# Side-chain replacements in a minibinder against adenylylsulfate kinase

Target, adenylylsulfate kinase from Alphaproteobacteria: MVIWLTGLSGSGKTTIANSFLKKIKSYKIKFILIDGDIIRNLFSKELSFQKKDRIKQIQKIQLLSKFLSDQGFNVIVAALYSNKNLMKWNKKNLKDYVEVYVKAPLELLIKRDTKGLYADVINKKMKHMVGIDIKWIPPKNPHLTISQKIDSNPESCSLKIVNFLKTRKKYKTLFKK

Starting 76-residue minibinder: EEEEDYDYDDIQEFVNLLIKGLFKGGGDFTAKSFFKYLKKFAGKNKNLKKLLPKFEDSLEDFFEEFKEFLKKKKKR

The two are predicted to dock like this:
């Protein structure tokens, strides 16, 4: 199966994904993590985040996720996408697909700014940030929405994903052990 | 049974190698150059060297799907 966490930068996608992996380990359930931020860190700070480059980056993640899922692996993706065609592709092409919207108000993200990315864009040190100078297009019909607050607990957020899977007849077999 | 019970730490490292190949090499990878790239990054990691042959046929199918995806960009 493929679980895709989307939302603005700094919304907690990576933290929630890691908390989820930790929780399902107690059930001996294994997922492969694909994290868009880790990809950026692996390949240099020189990577452009222009709109066309974001689309190409997401398309590569989509193909990799499909490849791993077709091999029988469970995949969790933490990656921002702001494009209707990319969202449609996932729903059409990924079997057992779960879209999770990690929703956070932009004001909260700017205040938190744990990566310094929003400050860099505001101070014109960096361009092409979704939600600032690139239009944010949220997912229209996510399977699950996780609304972030200033004191949100990543463990309670990831538990919502676990409970979503446990309550569905299709996915309850993951928890058979 | 041993063939189907992969160590997920090794699979995660293999996935990290795939990501490096897909993002550093651009869109013009061939299956041959991609396998050469993966073998280079596997280095002295015996577990990763053991995993690569098990995925070889599946990686060929992946590359055909990846090439097909890139062709859709050329229809403009």
């Amino acid at each position: 199966m493929v679980i895709w966490l989307t939302g603005l930068s700094g919304s907690g996608k990576t933290t929630i994904a890691n908390s989820f992996l930790k929780k399902i380990k107690s059930y001996k359930i294994k997922f492969i993590l694909i994290d868009g931020d880790i990809i950026r860190n692996l390949f240099s700070k020189e990577l452009s985040f222009q709109k066309k480059d974001r689309i190409k980056q997401i398309q590569k993640i989509q193909l990799l996720s499909k490849f791993l899922s077709d091999q029988g692996f469970n995949v969790i993706v933490a990656a921002l996408y702001s494009n209707k065609n990319l969202m449609k592709w996932n729903k059409k092409n990924l079997k057992d697909y779960v879209e999770v919207y990690v929703k956070a108000p932009l004001e909260l993200l700017i205040k938190r700014d744990t990566k310094g990315l929003y400050a860099d864009v505001i101070n014109k040190k960096m361009k092409h940030m979704v939600g600032i100078d690139i239009k944010w297009i949220p997912p229209k019909n996510p399977h699950l929405t996780i609304s972030q607050k200033i004191d949100s607990n990543p463990e309670s957020c990831s538990l919502k994903i676990v409970n979503f899977l446990k309550t569905r007849k299709k996915y309850k077999t993951l928890f058979k052990k | 049974e041993e063939e189907e019970d992969y160590d997920y730490d090794d699979i995660q490292e293999f996935v990290n190698l795939l990501i490096k190949g897909l993002f550093k090499g651009g869109g013009d990878f061939t299956a041959k150059s991609f396998f050469k790239y993966l073998k280079k990054f596997a280095g002295k990691n015996k577990n990763l060297k053991k995993l690569l042959p098990k995925f070889e046929d599946s990686l060929e199918d992946f590359f055909e799907e990846f090439k097909e995806f890139l062709k859709k960009k050329k229809k403009r």

The target site was a largely hydrophobic surface formed by a strand (Ile32 to Ile34), helical residues including Ile39, Phe43, Leu63, Leu64 and Phe67, and the loop residue Phe73. Lys30 lay at one edge, and Lys56, Gln59 and Lys60 at another. The binder covered it mainly with helices 1 and 3. Nothing was assayed; all structures and effects on binding were computed predictions.

## The binder's N-terminal region and helix 3

The first step combined Y8V and F66V. Binder Tyr8 had rested against target Lys30, Phe31, Ile32 and Phe73, and binder Phe66 against target Leu63. The predicted verdict was an improved binder, which became the current lead.

Val8 kept only target Lys30, while Val66 still met Leu63. Binder Tyr6 gained a backbone hydrogen bond to target Lys30, and binder Ser58 lost its bond to target Gln71. Smaller side chains may have let the binder settle differently, but neither replacement was tested alone.

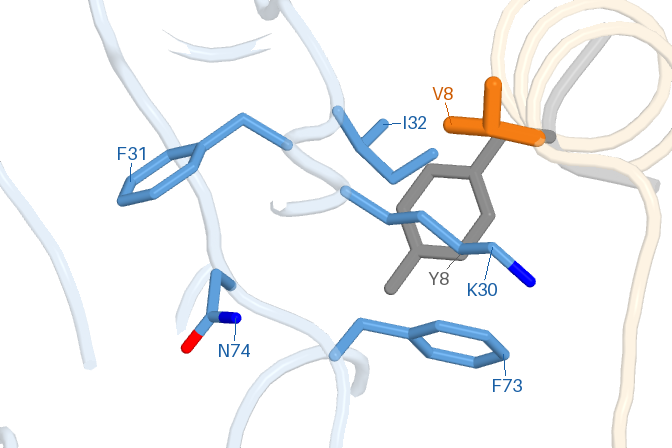
Y8V near target Lys30, Phe31, Ile32 and Phe73, with the old side chain gray, the new one orange and target residues blue. Only one of the repeated predictions is pictured each time, with dashes for its possible hydrogen bonds; the discussion ignores those that don't recur across predictions.

E3P changed a loop glutamate that had no persistent target contact. The variant was predicted to be a better binder and was carried forward. Pro3 lay against target Gly72 and Phe73, suggesting that its rigid, nonpolar ring extended the interface and steadied the loop.

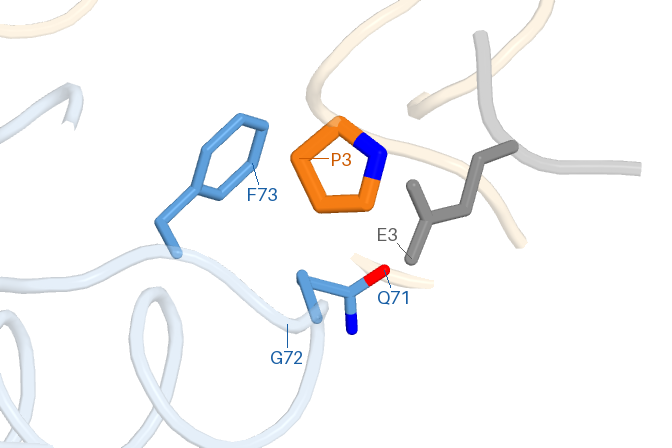
E3P near target Gly72 and Phe73, with the old binder superimposed on the new pose.

## Helix 1 along the target surface

K20E was paired with Y37F. Binder Lys20 had touched target Leu42, whereas Tyr37, in helix 2, had no lasting contact. In the model, the variant seemed to bind about as strongly as the current lead, which was retained. Glu20 only grazed target Phe43 and Phe37 remained unengaged, so neither position appeared to contribute much.

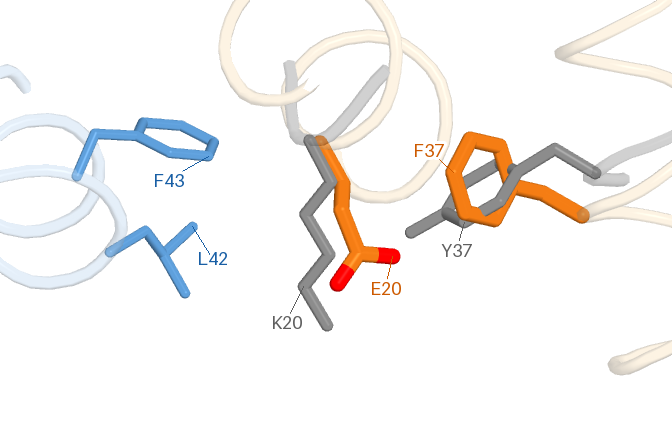
K20E and Y37F, with target Leu42 and Phe43.

Q12L replaced a glutamine that lay against target Leu33 and hydrogen-bonded to its backbone. The computed verdict was a severely impaired binder, and it was dropped. The variant could not be placed reliably on the target. A leucine side chain cannot form hydrogen bonds, so the replacement probably removed an anchor and left a polar backbone group without a partner.

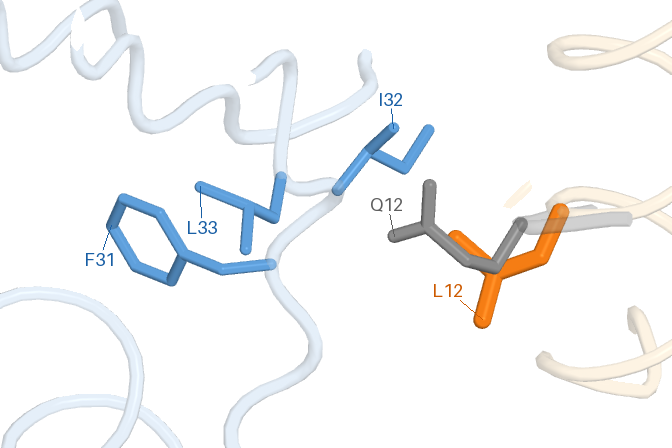
Q12L beside target Phe31, Ile32 and Leu33.

## The hydrophobic face

S58F and F69T were introduced together. Binder Ser58 had contacted target Phe67, and binder Phe69 had covered target Gln59, Leu63 and Trp89. The change was predicted to be roughly neutral and was not kept.

Phe58 still met target Phe67, but Thr69 only brushed Gln59. Binder Phe55 also took the place of binder Leu59 against target Phe67. Gains may have offset losses, or both positions may simply have been tolerant.

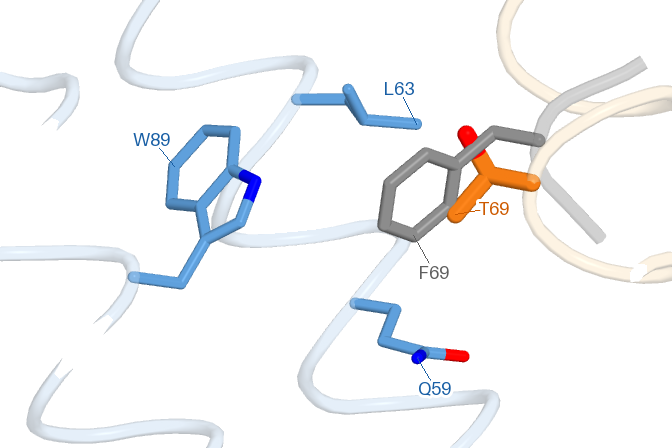
F69T near target Gln59, Leu63 and Trp89.

I11L altered a residue seated against target Ile32 and Phe73. Predicted binding seemed about as strong as that of the current lead, so Ile11 stayed. Leu11 reached the same partners, consistent with the similar size and hydrophobicity of the two isomers.

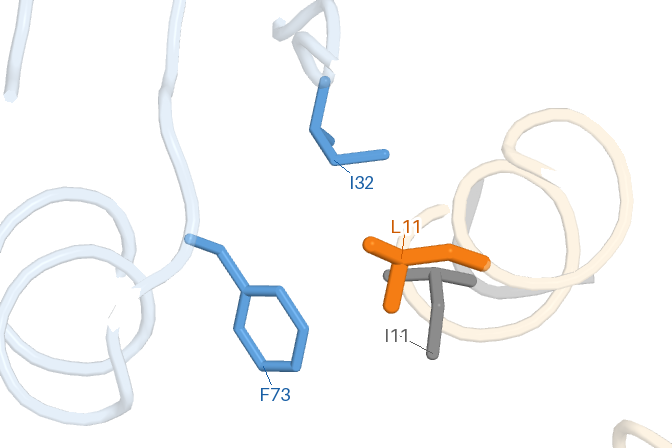
I11L beside target Ile32 and Phe73.

The next step combined F23R and L59T. Binder Phe23 had nestled among target Ile39, Phe43, Gln57 and Lys60, while binder Leu59 touched target Phe67. The prediction was a greatly impaired binder, and both replacements were discarded.

No dependable bound arrangement emerged. Arginine would bring positive charge into a partly nonpolar pocket beside target Lys60, and threonine would offer Phe67 less hydrophobic surface. Either could have been responsible.

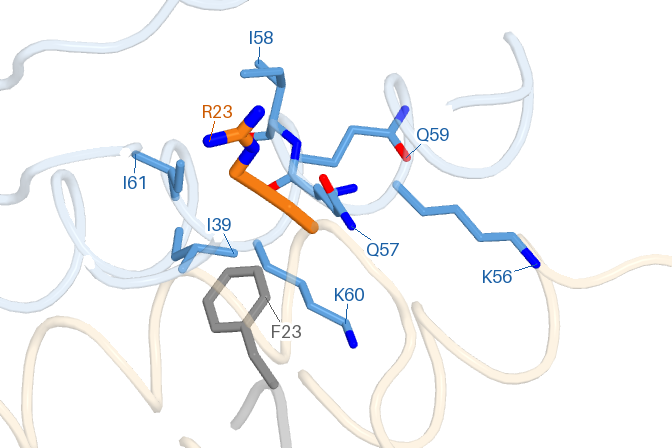
F23R overlaid on the earlier design's pose, near target Ile39, Gln57, Lys60 and Ile61.

P3A, I11A and V15Y followed as a group. On the target, the proline had touched Gly72 and Phe73, the isoleucine Ile32 and Phe73, and the valine Ile32 and Leu68. The variant was expected to bind far worse and was set aside.

Its position on the target was uncertain. The alanines plausibly stripped packing from target Phe73, and tyrosine may have been too large for the valine's space, but these effects were not separated.

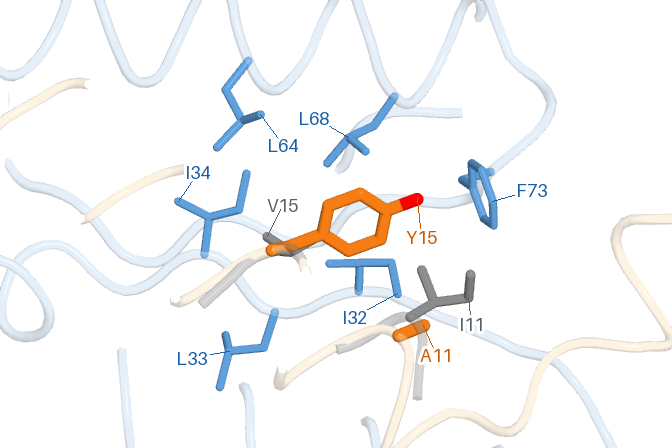
V15Y and I11A near target Ile32, Leu68 and Phe73.

## Helix 3 and the target helix from Lys56 to Phe67

L70F was combined with K74D. Binder Leu70 had only skimmed target Lys56, Gln59 and Lys60, and binder Lys74 had no stable partner. The modelled variant seemed to bind more strongly than the current lead and succeeded it.

Phe70 packed against the residues that leucine had skimmed, and Asp74 formed a salt bridge with target Lys56. An aromatic ring can cover the aliphatic stems of lysines while a carboxylate complements their charge, so both replacements may have helped.

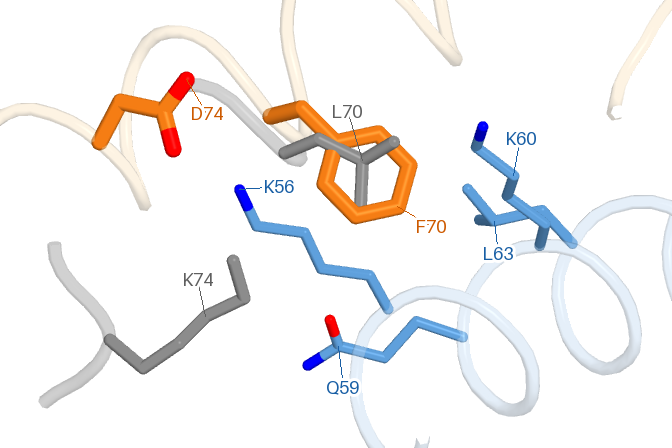
L70F and K74D near target Lys56, Gln59 and Lys60.

D7P, S58A and F62W came next. Binder Asp7 had no sustained contact, Ser58 touched target Phe67, and binder Phe62 lay across target Leu63, Leu64 and Phe67. The computed verdict was an improvement, and all three were kept.

Trp62 preserved that packing and added a hydrogen bond to the backbone of target Leu63, which a phenylalanine ring cannot donate. Ala58 still met target Phe67, and Pro7 lightly touched target Lys30. The new bond was a plausible contributor, although no variant isolated it.

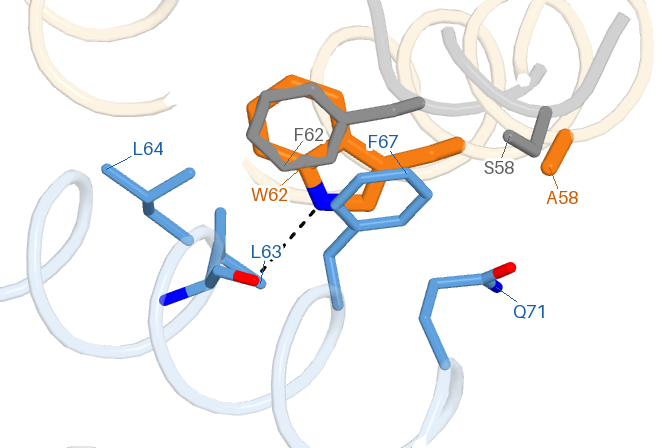
F62W and S58A near target Leu63, Leu64 and Phe67.

V8Q was paired with F70I. Binder Val8 had contacted target Lys30, while binder Phe70 spanned target Lys56, Gln59, Lys60 and Leu63. The result was predicted to be a much worse binder and was not retained.

Gln8 kept its contact and gained a hydrogen bond to the backbone of target Phe31, but Ile70 reached only target Lys60. Loss of the broad ring was the likelier cause, in keeping with leucine's earlier marginal contact there, though a cost from Gln8 could not be excluded.

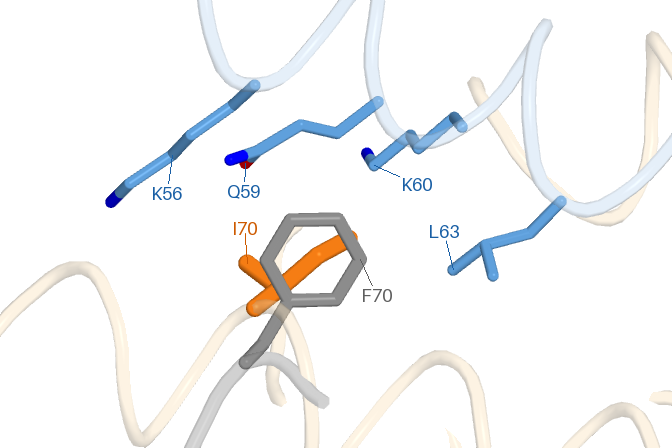
F70I near target Lys56, Gln59, Lys60 and Leu63.

L18V and V66T changed residues facing the same target helix: the leucine had touched its Leu64 and Phe67, and the valine its Leu63. Predicted binding seemed far weaker than that of the current lead, which stood.

Val18 no longer reached target Phe67, while Thr66 still met Leu63. Contacts with target Ile32, Gly72 and Trp89 were lost elsewhere. A shorter side chain at position 18, a hydroxyl against nonpolar surface at 66, or both may have loosened the fit.

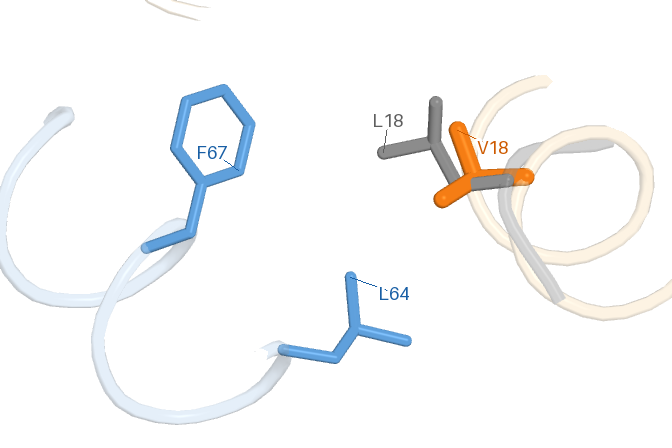
L18V beside target Leu64 and Phe67.

## Helix 1 and the adjoining loop

I11L was then tried with K73R. Binder Ile11 had contacted target Ile32 and Phe73, and binder Lys73 had just reached target Gln59. The predicted verdict was an improved binder, and it became the current lead.

Leu11 kept only target Phe73, and Arg73 remained marginal. However, binder Phe14 and Val15 gained contact with target Phe73, and Val15 also with target Ile34, suggesting a closer seating of helix 1. Because I11L alone had been neutral, the gain may have depended on Arg73 or on the intervening replacements.

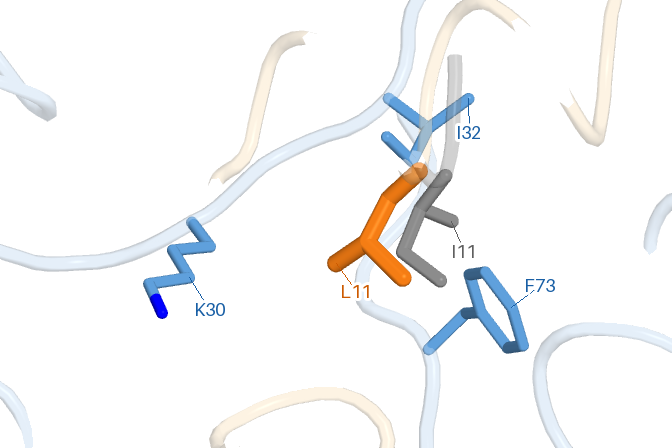
I11L near target Lys30, Ile32 and Phe73.

I19T was combined with E60K. Binder Ile19 had sat against target Ile34, Ile39 and Leu64, whereas binder Glu60 had no regular contact. The variant was expected to be a worse binder and was dropped. Thr19 retained only target Ile39, suggesting that a smaller, polar residue filled this hydrophobic patch poorly. The charge reversal may also have contributed.

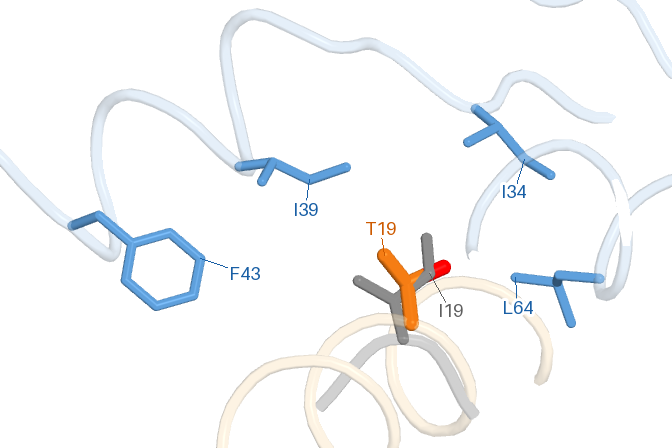
I19T near target Ile34, Ile39 and Leu64.

E4S replaced a loop residue whose backbone hydrogen-bonded to target Lys30. The variant seemed, by prediction, to bind about as strongly as the current lead and was not adopted. Ser4 kept the bond, as expected for an interaction made through the main chain.

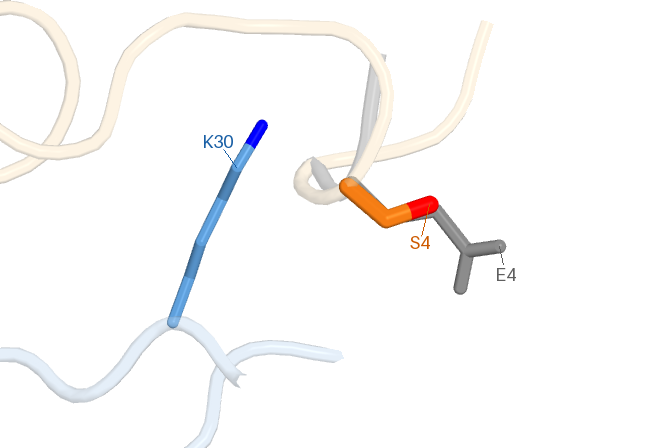
E4S beside target Lys30.

## The interface as a whole

The best design carried E3P, D7P, Y8V, I11L, S58A, F62W, F66V, L70F, K73R and K74D. It was predicted to bind far better than the starting design, with a confidently modelled interface.

Final sequence: EEPEDYPVDDLQEFVNLLIKGLFKGGGDFTAKSFFKYLKKFAGKNKNLKKLLPKFEDALEDWFEEVKEFFKKRDKR

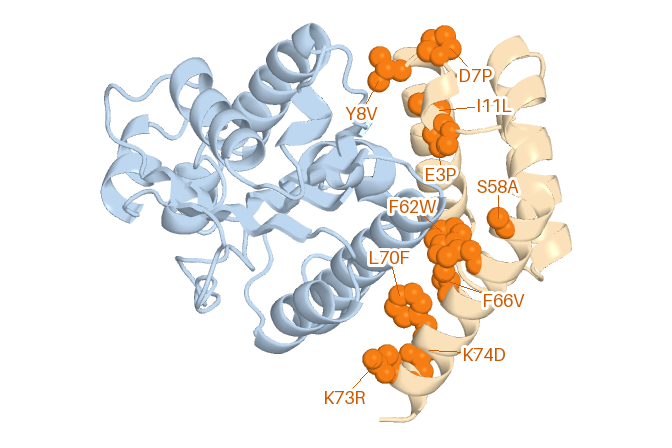
The final complex, with the target pale blue, the binder pale orange and side chains that differ from the start as orange spheres.

The predictions favored a hydrophobic binder face held in register by hydrogen bonds to the target backbone. On helix 1, this meant Gln12 against the target strand, the clearest single requirement, together with isoleucine or leucine at 11, compact Val15, larger aliphatic residues at 18 and 19, and aromatic Phe23. On helix 3, it meant Trp62, a small nonpolar residue at 66, Phe70, and an acidic residue at 74 facing target Lys56. Binder Pro3 usefully extended the interface over target Phe73, while binder positions 4, 20, 37, 58 and 69 tolerated the replacements tried.

The predictions disfavored removing the Gln12 hydrogen bond. On the less direct evidence of combined replacements, they also argued against polar or charged residues at binder positions 19, 23, 59 and 66, smaller side chains at 11, 18 and 70, and a bulky ring at 15.